Researcher: How does a binder grip a site where hydrophobic side chains lie among charged loops and exposed backbone? The target is a bacterial 2-oxoacid dehydrogenase acyltransferase catalytic domain-containing protein, and the binder is a nanobody.

Target sequence: MAESMQQAPHFYVTHEYAVGALVDRRKEINTLLAEEDKLSVNDFVVRAVALSLLEFPNLNASLDLKNSTIIYHGEINVGIAVAVENGLLTVVTRNTDQKSIHQISAELKSMVKRAREGKVRPEDIEGSTFTISNLGMYDVDQFTAIINPPEAAILAVGSAVQVPVVINGEIRIGTQMKATISVDHRISDGAEGARYLQALAKYIEEPLRLLF

Starting nanobody: QVQLQESGGGLVQAGGSLRLSCAASGRTDGIYFMGWYRQAPGKEREFVATIFSNGRTNYADSVKGRFTISRDNAKNTVYLQMNSLKPEDTAVYYCAALKVGPGGGGGPGKFEWYWGQGTQVTVSS

Predicted complex (target, then binder):
Amino acid sequence: MAESMQQAPHFYVTHEYAVGALVDRRKEINTLLAEEDKLSVNDFVVRAVALSLLEFPNLNASLDLKNSTIIYHGEINVGIAVAVENGLLTVVTRNTDQKSIHQISAELKSMVKRAREGKVRPEDIEGSTFTISNLGMYDVDQFTAIINPPEAAILAVGSAVQVPVVINGEIRIGTQMKATISVDHRISDGAEGARYLQALAKYIEEPLRLLF
Amino acid sequence: QVQLQESGGGLVQAGGSLRLSCAASGRTDGIYFMGWYRQAPGKEREFVATIFSNGRTNYADSVKGRFTISRDNAKNTVYLQMNSLKPEDTAVYYCAALKVGPGGGGGPGKFEWYWGQGTQVTVSS
Repeated sequence: MAESMQQAPHFYVTHEYAVGALVDRRKEINTLLAEEDKLSVNDFVVRAVALSLLEFPNLNASLDLKNSTIIYHGEINVGIAVAVENGLLTVVTRNTDQKSIHQISAELKSMVKRAREGKVRPEDIEGSTFTISNLGMYDVDQFTAIINPPEAAILAVGSAVQVPVVINGEIRIGTQMKATISVDHRISDGAEGARYLQALAKYIEEPLRLLF
Repeated sequence: QVQLQESGGGLVQAGGSLRLSCAASGRTDGIYFMGWYRQAPGKEREFVATIFSNGRTNYADSVKGRFTISRDNAKNTVYLQMNSLKPEDTAVYYCAALKVGPGGGGGPGKFEWYWGQGTQVTVSS
């Protein structure tokens, strides 16, 4: 069992994102919302990931080794790792590319509550087509994640941190966040992973695009 | 890899009691919780009760105070004591176990559902 999982052909690509605008937009929107409706940075990332996947079907695919087939899904269902008392549980937002950040946030809050109370519905944790693992709350700069079989890829999101950056030839304080994609080489390649991370930057670094 | 066998269903008059059992066998290490779900004809499968490996329990509002879930760790068996039964409790009751799958490690593991075959509970008025 462990040997077969260790034999999965992963490759990894990391991209650094300027998330200052995203953090600012979150703060602004949250001034308009009741406490229970406030958005997280992760809510924005989830929507951005889903929109970016629309043009990358290989990264939203699954591998059925038993039948020697690749399954291309008609849906984008993003799984999100969340902490529960006894470890991590992955909850699944469905048709994530078709939902607003507010809808995504509300669904995640509801699913997390059910998970912590042990009132999980099967659909809360089944049917993901792509998974996000976010360890930003632990001050992790970057990490690589193991793909959740049979999915083709997983995105590992690190902490948003303030660092010196060069903007227009000047050193400024930037808020930066690294994300690493792990991709099953049997389905895709490093260039496609890199192109996906570039496409993701469009949404992460210009978050007003997530409204349209 | 986990096999669940339910027993204890049947026909009972309203106000009566039944006790369901679910024996787990196979690779039972790593089970996060076990529990009971039910499905009435024409309805979606709904949560009834769960018990975690540490003994913590939770119940659907519709059964709280009437149903009690318990576990015998030595036998890998979970029980659902159903008291004060109502006709609305009529359903197929499924035992469920949620376990971290073989893909765990280095990131979020994928949990796997295991389901029993179901046992019919019918509450007559």

Modeller: It has to cover nonpolar surface while giving buried polar groups hydrogen-bond partners. All structures and outcomes here are computed predictions, with no binding measurements behind them. Numbering is sequential along each chain, without an antibody scheme.

Researcher: Binder F33 in CDR1 rests against target G118 and V120, and binder L98 in CDR3 against target L89. If F33L/L98V were the only difference, would binding stay the same?

Modeller: No, predicted binding drops sharply, and no reliable pose emerges. Both side chains shrink and may leave hydrophobic surface uncovered, though neither can be blamed individually. The starting design stays.

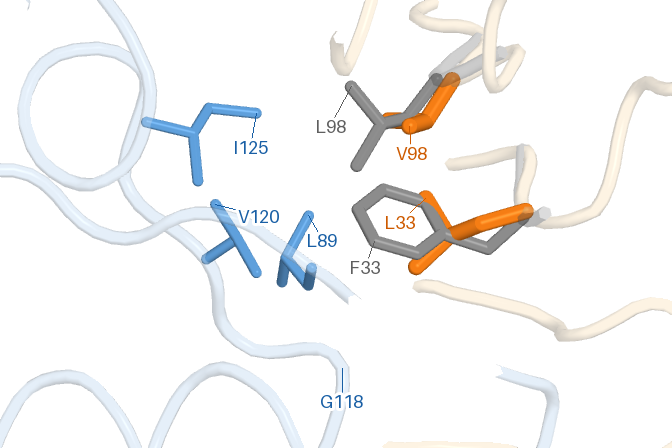
F33L/L98V on the earlier pose near target L89, G118 and V120, with old side chains gray, new ones orange and target residues blue. The close-ups each come from a single predicted structure, whose polar contacts are dashed; only those that persist from model to model count as bonds in the text.

Researcher: Binder N54 in CDR2 has no steady contact, while P108 in CDR3 lies against target I154. Which way does N54S/P108G move binding?

Modeller: Upward, in the prediction, making this the best design so far. S54 still lacks a steady partner and G108 grazes target G87 and L88, but the pose shifts and binder W113 hydrogen-bonds to the target's P122 backbone. Losing proline may let CDR3 resettle, although that mutation isn't isolated.

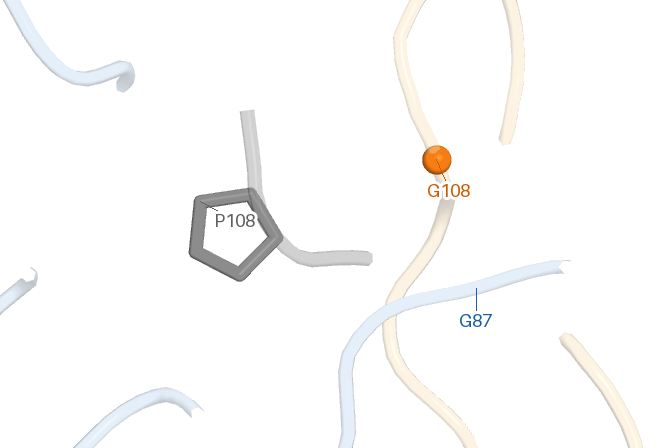
P108G near target G87, with the old binder laid onto the new pose.

Researcher: Binder Y32 in CDR1 contacts target V84 and hydrogen-bonds to the A115 backbone; G101 in CDR3 has no consistent partner. Does Y32I/G101N retain, exceed or fall short of the best design so far?

Modeller: Its predicted binding falls far short, with no dependable placement. Isoleucine cannot make tyrosine's hydrogen bond, a plausible cause, though G101N may contribute.

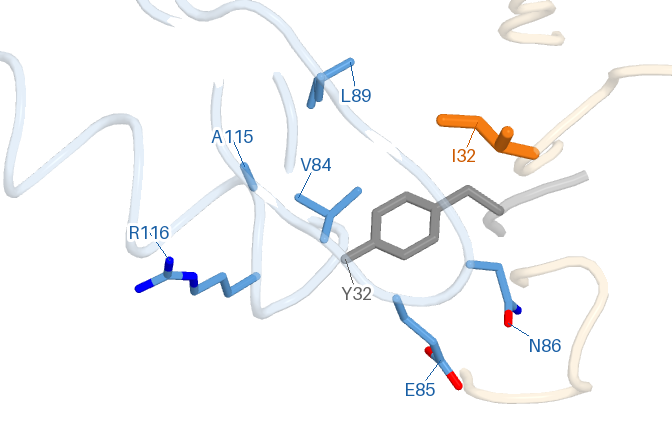
Y32I near target V84, L89 and A115.

Researcher: Does Y32F/F33Y reduce affinity? It alters the binder rings on target V84 and A115, and on G118 and V120.

Modeller: Yes, predicted affinity falls steeply and the pose is uncertain. Both residues remain aromatic, so hydroxyl placement probably matters: removing one, adding the other, or both could be costly.

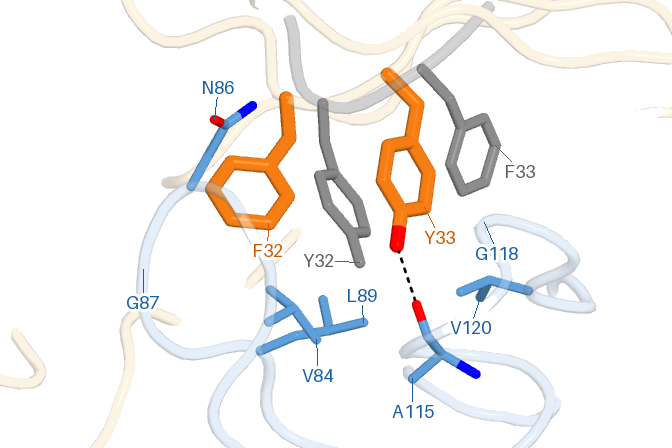
Y32F/F33Y near target V84, A115, G118 and V120.

Researcher: Y32K/G108R replaces that same tyrosine and the binder glycine grazing target G87 and L88. Would binding be unchanged?

Modeller: No, it is predicted to decrease greatly, leaving no trustworthy pose. Lysine may suit target V84 poorly, and arginine may crowd the binder loop.

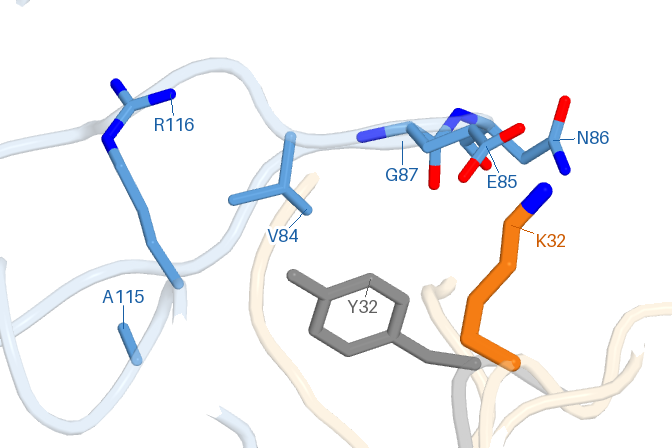
Y32K on the earlier pose near target V84, E85 and A115.

Researcher: Binder Y59 in CDR2 only brushes target K119. In which direction does Y59S take binding?

Modeller: Neither way, by prediction. Serine brushes the same lysine, suggesting the ring adds little. The mutation isn't carried forward.

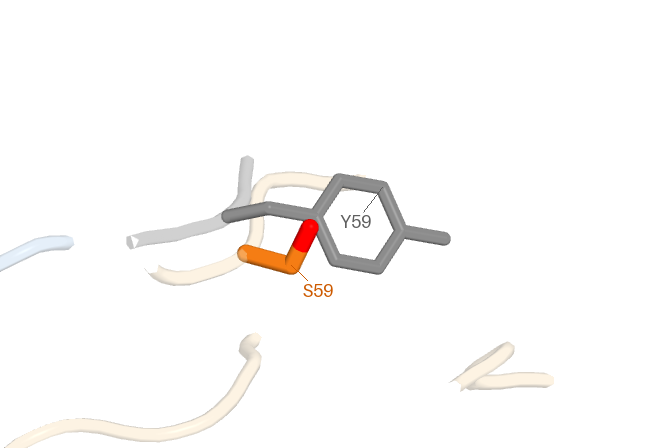
Y59S, with no target residue close enough to draw.

Researcher: Its neighbour N58 hydrogen-bonds to the target's E117 backbone and leans on K119. Does N58K match, beat or trail the best design so far?

Modeller: It trails badly in predicted binding, and the complex is too uncertain to read. A short amide probably fits this backbone contact, whereas lysine is longer and brings positive charge near target K119.

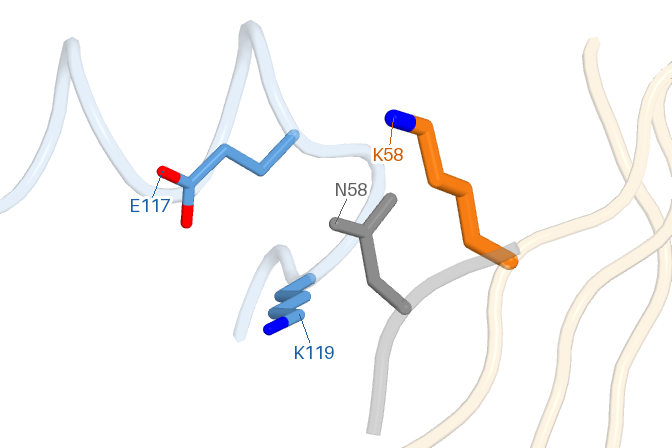
N58K beside target E117 and K119.

Researcher: Binder T50 in CDR2 sits against target G118 and hydrogen-bonds to its backbone; P102 in CDR3 skims target E3. Does T50I/P102V lower affinity?

Modeller: Yes, modelled affinity is much lower, without a credible pose. Isoleucine removes the hydroxyl and adds bulk at a close approach, which could explain it, but the proline's share is unknown.

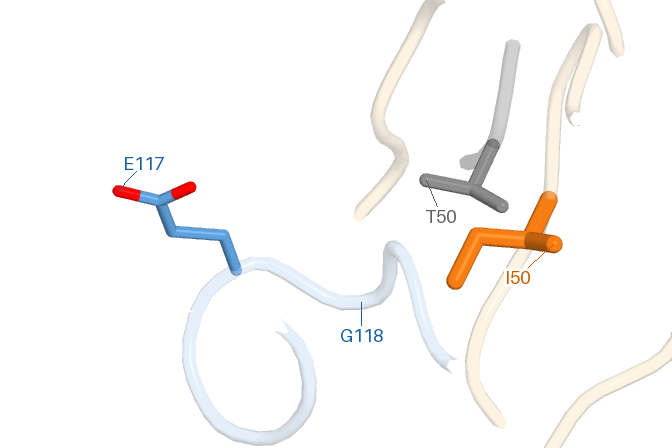
T50I beside target E117 and G118.

Researcher: Binder G103 in CDR3 shares a backbone hydrogen bond with target M1. With G103R alone, would binding remain the same?

Modeller: No, it is predicted to increase, and this candidate becomes the best design so far. In a shifted pose, R103 lies along target N86 and G87. Binder R56 gains a salt bridge to target E85 and binder V100 meets target V84 and G87, while binder K110 and F111 give up contacts. The benefit may come from this wider rearrangement.

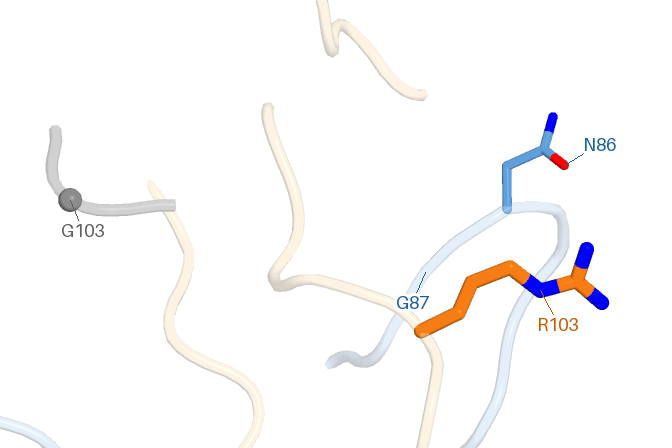
G103R near target N86 and G87, with the old binder laid onto the new pose.

Researcher: Binder W113 in CDR3 covers target V120, P122, I125 and E126, hydrogen-bonding to the last. Which way does binding go with W113Y?

Modeller: Downward, as computed. Tyrosine keeps target V120 and I125 and bonds to the V120 backbone, but loses P122 and E126. Binder N58 also loses packing. New hydrogen bonds to target E85 and N86 apparently don't compensate.

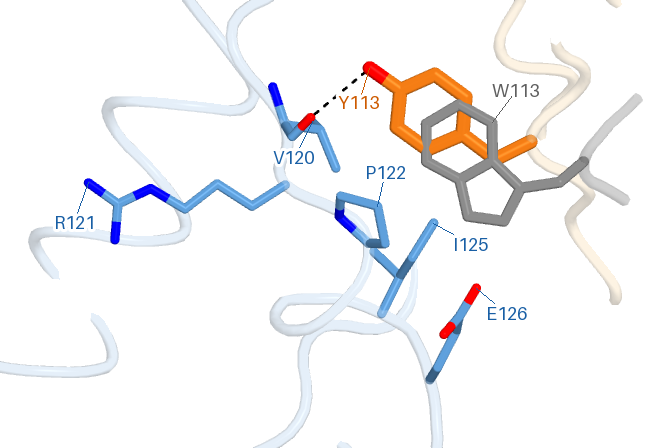
W113Y near target V120, P122, I125 and E126.

Researcher: In CDR3, the backbones of G105 and G109 hydrogen-bond to target S133 and T90, respectively. Does G105M/G109L retain, exceed or fall short of current binding?

Modeller: It falls short in the prediction. M105 scarcely reaches target L135 and F143, the L109 backbone bonds to target N148 instead, and binder G108 loses its bond to target T90. Bulkier residues may keep this stretch from lying close.

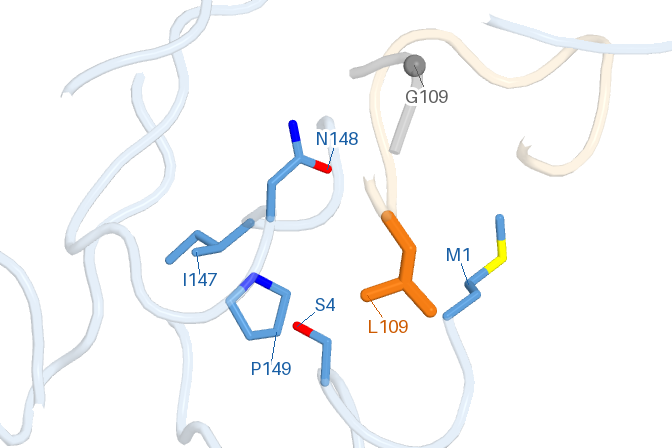
G109L near target I147, N148 and P149, with the old binder laid onto the new pose.

Researcher: Binder W113 still spans target V120, P122, I125 and E126. Does W113M reduce affinity?

Modeller: No, it raises predicted affinity and is carried forward. Methionine contacts only target I125, but elsewhere binder V100 reaches target N86, binder R103 bonds to the target's V84 backbone, and binder F111 meets target T90. Some other contacts lapse. A flexible side chain may let CDR3 settle better than either aromatic does.

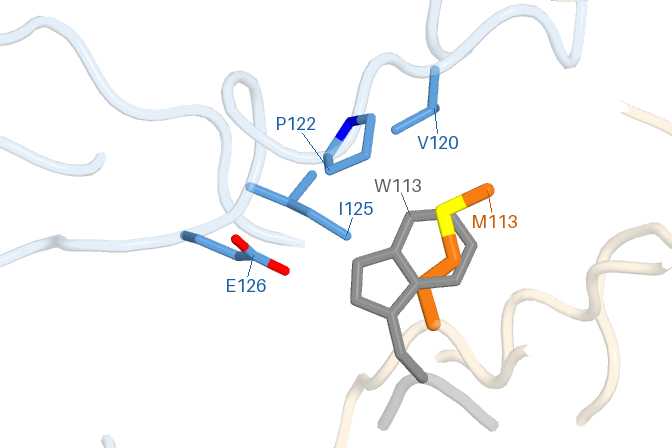
W113M near target V120, P122, I125 and E126.

Researcher: Binder Y32 now touches target V84, E85 and L89, keeping its bond to the A115 backbone. Would Y32V alone leave binding the same?

Modeller: No, predicted binding decreases drastically, with no reliable placement. This single mutation isolates the tyrosine's importance. Valine presumably lacks both the reach and the hydroxyl to bridge those target residues.

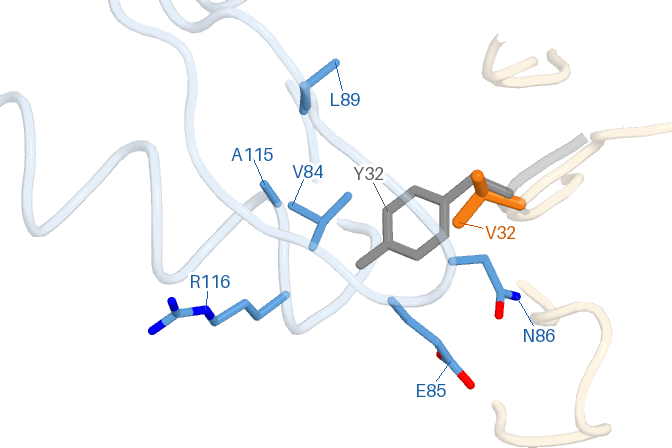
Y32V near target V84, E85, L89 and A115.

Researcher: Y32T/S53E changes that tyrosine along with binder S53 in CDR2, which lightly touches target N86. What is the direction of any change?

Modeller: Downward: modelled binding deteriorates. T32 keeps only target E85, E53 hydrogen-bonds to target N86, and binder R56 loses its salt bridge. The drop is milder than with Y32V, but either threonine or glutamate could be softening it.

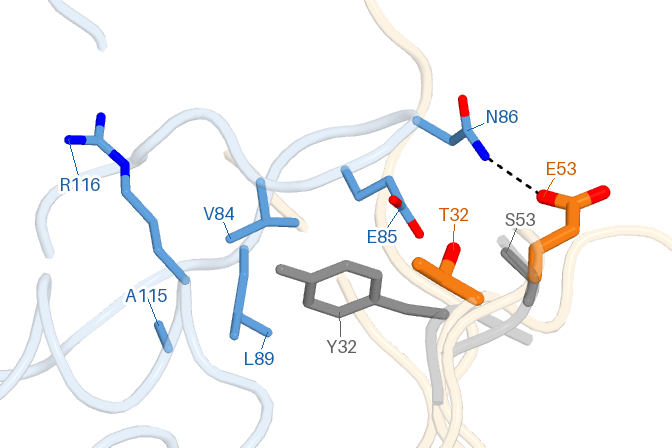
Y32T/S53E near target V84, E85, N86 and A115.

Researcher: Binder R103 bonds to the backbone of target V84 and E85 and rests on G87; the backbone of G106, also in CDR3, bonds to target S133. Does R103Q/G106Y equal, surpass or fall below the best design so far?

Modeller: It falls below in predicted binding. Q103 lies against target N86 and G87 without arginine's hydrogen bonds, and Y106 pairs backbone to backbone with target I146. The lost bonds or the added bulk could be responsible.

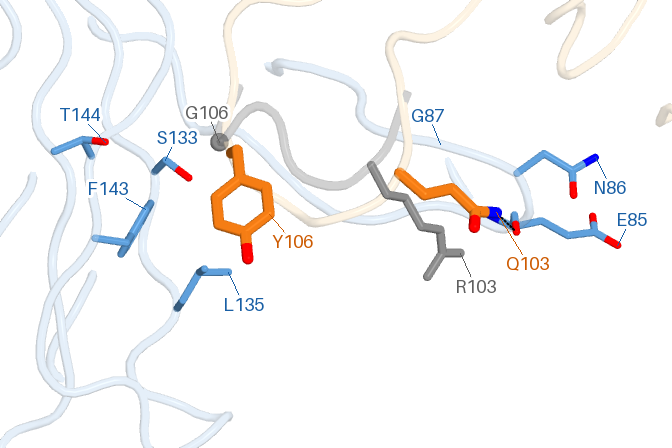
R103Q/G106Y near target N86, G87, S133 and F143.

Researcher: R103L/F111G replaces the same arginine and a CDR3 ring lying on target L89, T90 and I125. Does it weaken affinity?

Modeller: No, predicted affinity rises, giving a new best design so far. L103 fits against target A83 and G87, while G111 hardly reaches target L89 and I125. Binder L98 gains target V120, and the backbones of binder G106 and G108 bond to target I146 and T90. Arginine's bonds seem dispensable here. Leucine's fit, the room left by the ring, or both may help.

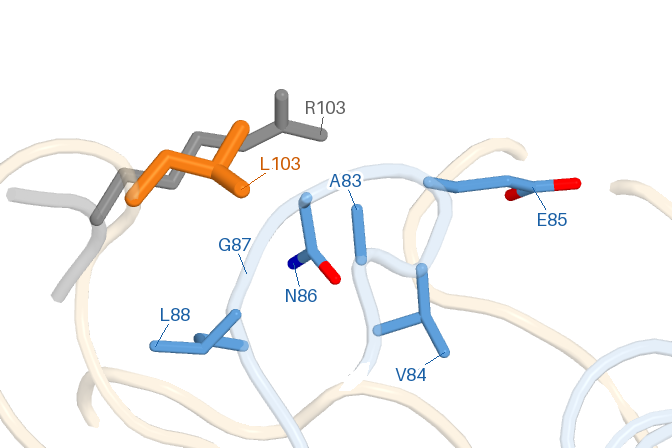
R103L near target A83, V84 and G87.

Researcher: Binder F52 in CDR2 lies across target R116, E117 and G118. If F52Q were the only difference, would binding remain the same?

Modeller: Yes, it is predicted to stay about level. Glutamine hydrogen-bonds to target E85 and the G118 backbone, while binder T50 loses packing and binder R56 loses its bond to target R116. Gains and losses may cancel, and F52 stays.

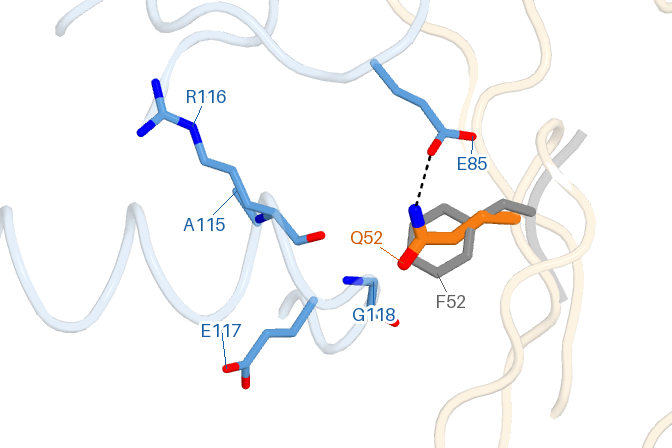
F52Q near target E85, R116, E117 and G118.

Researcher: Which candidate ranks highest overall?

Modeller: The one carrying N54S/G103L/P108G/F111G/W113M relative to the start, which it far exceeds in predicted binding. Its interface is modelled with confidence.

Its sequence: QVQLQESGGGLVQAGGSLRLSCAASGRTDGIYFMGWYRQAPGKEREFVATIFSSGRTNYADSVKGRFTISRDNAKNTVYLQMNSLKPEDTAVYYCAALKVGPLGGGGGGKGEMYWGQGTQVTVSS

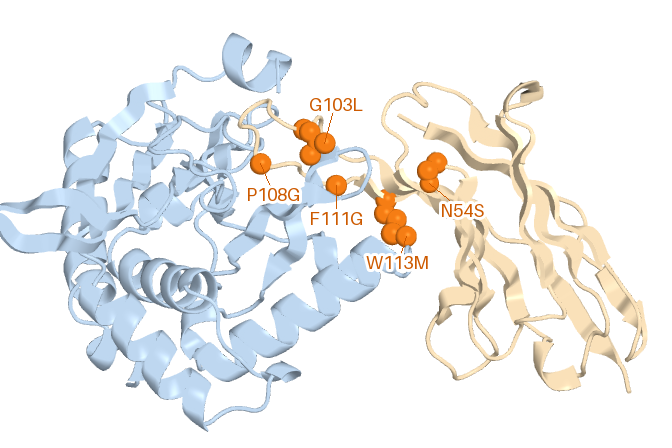
The whole final complex, target pale blue and binder pale orange, with side chains that differ from the start as orange spheres.

Researcher: What does this target want from a binder?

Modeller: The predictions favor hydrophobic packing combined with hydrogen bonds to the target's backbone. The clearest cases are tyrosine at binder position 32, bridging target V84 and A115, and asparagine at binder 58, bonding to target E117. Binder F33, T50 and L98 cover target G118, V120 and L89, though their support comes only from paired mutations.

In CDR3, they favor flexible methionine at 113 against target I125, leucine at 103 together with glycine at 111, and a glycine-rich stretch whose backbone can reach target T90, I146 and N148. Binder position 52 tolerates glutamine, and 59 tolerates serine.

They argue against replacing binder Y32, putting lysine at 58 or tyrosine at 113 and, less certainly, filling the loop's glycine positions with bulky side chains.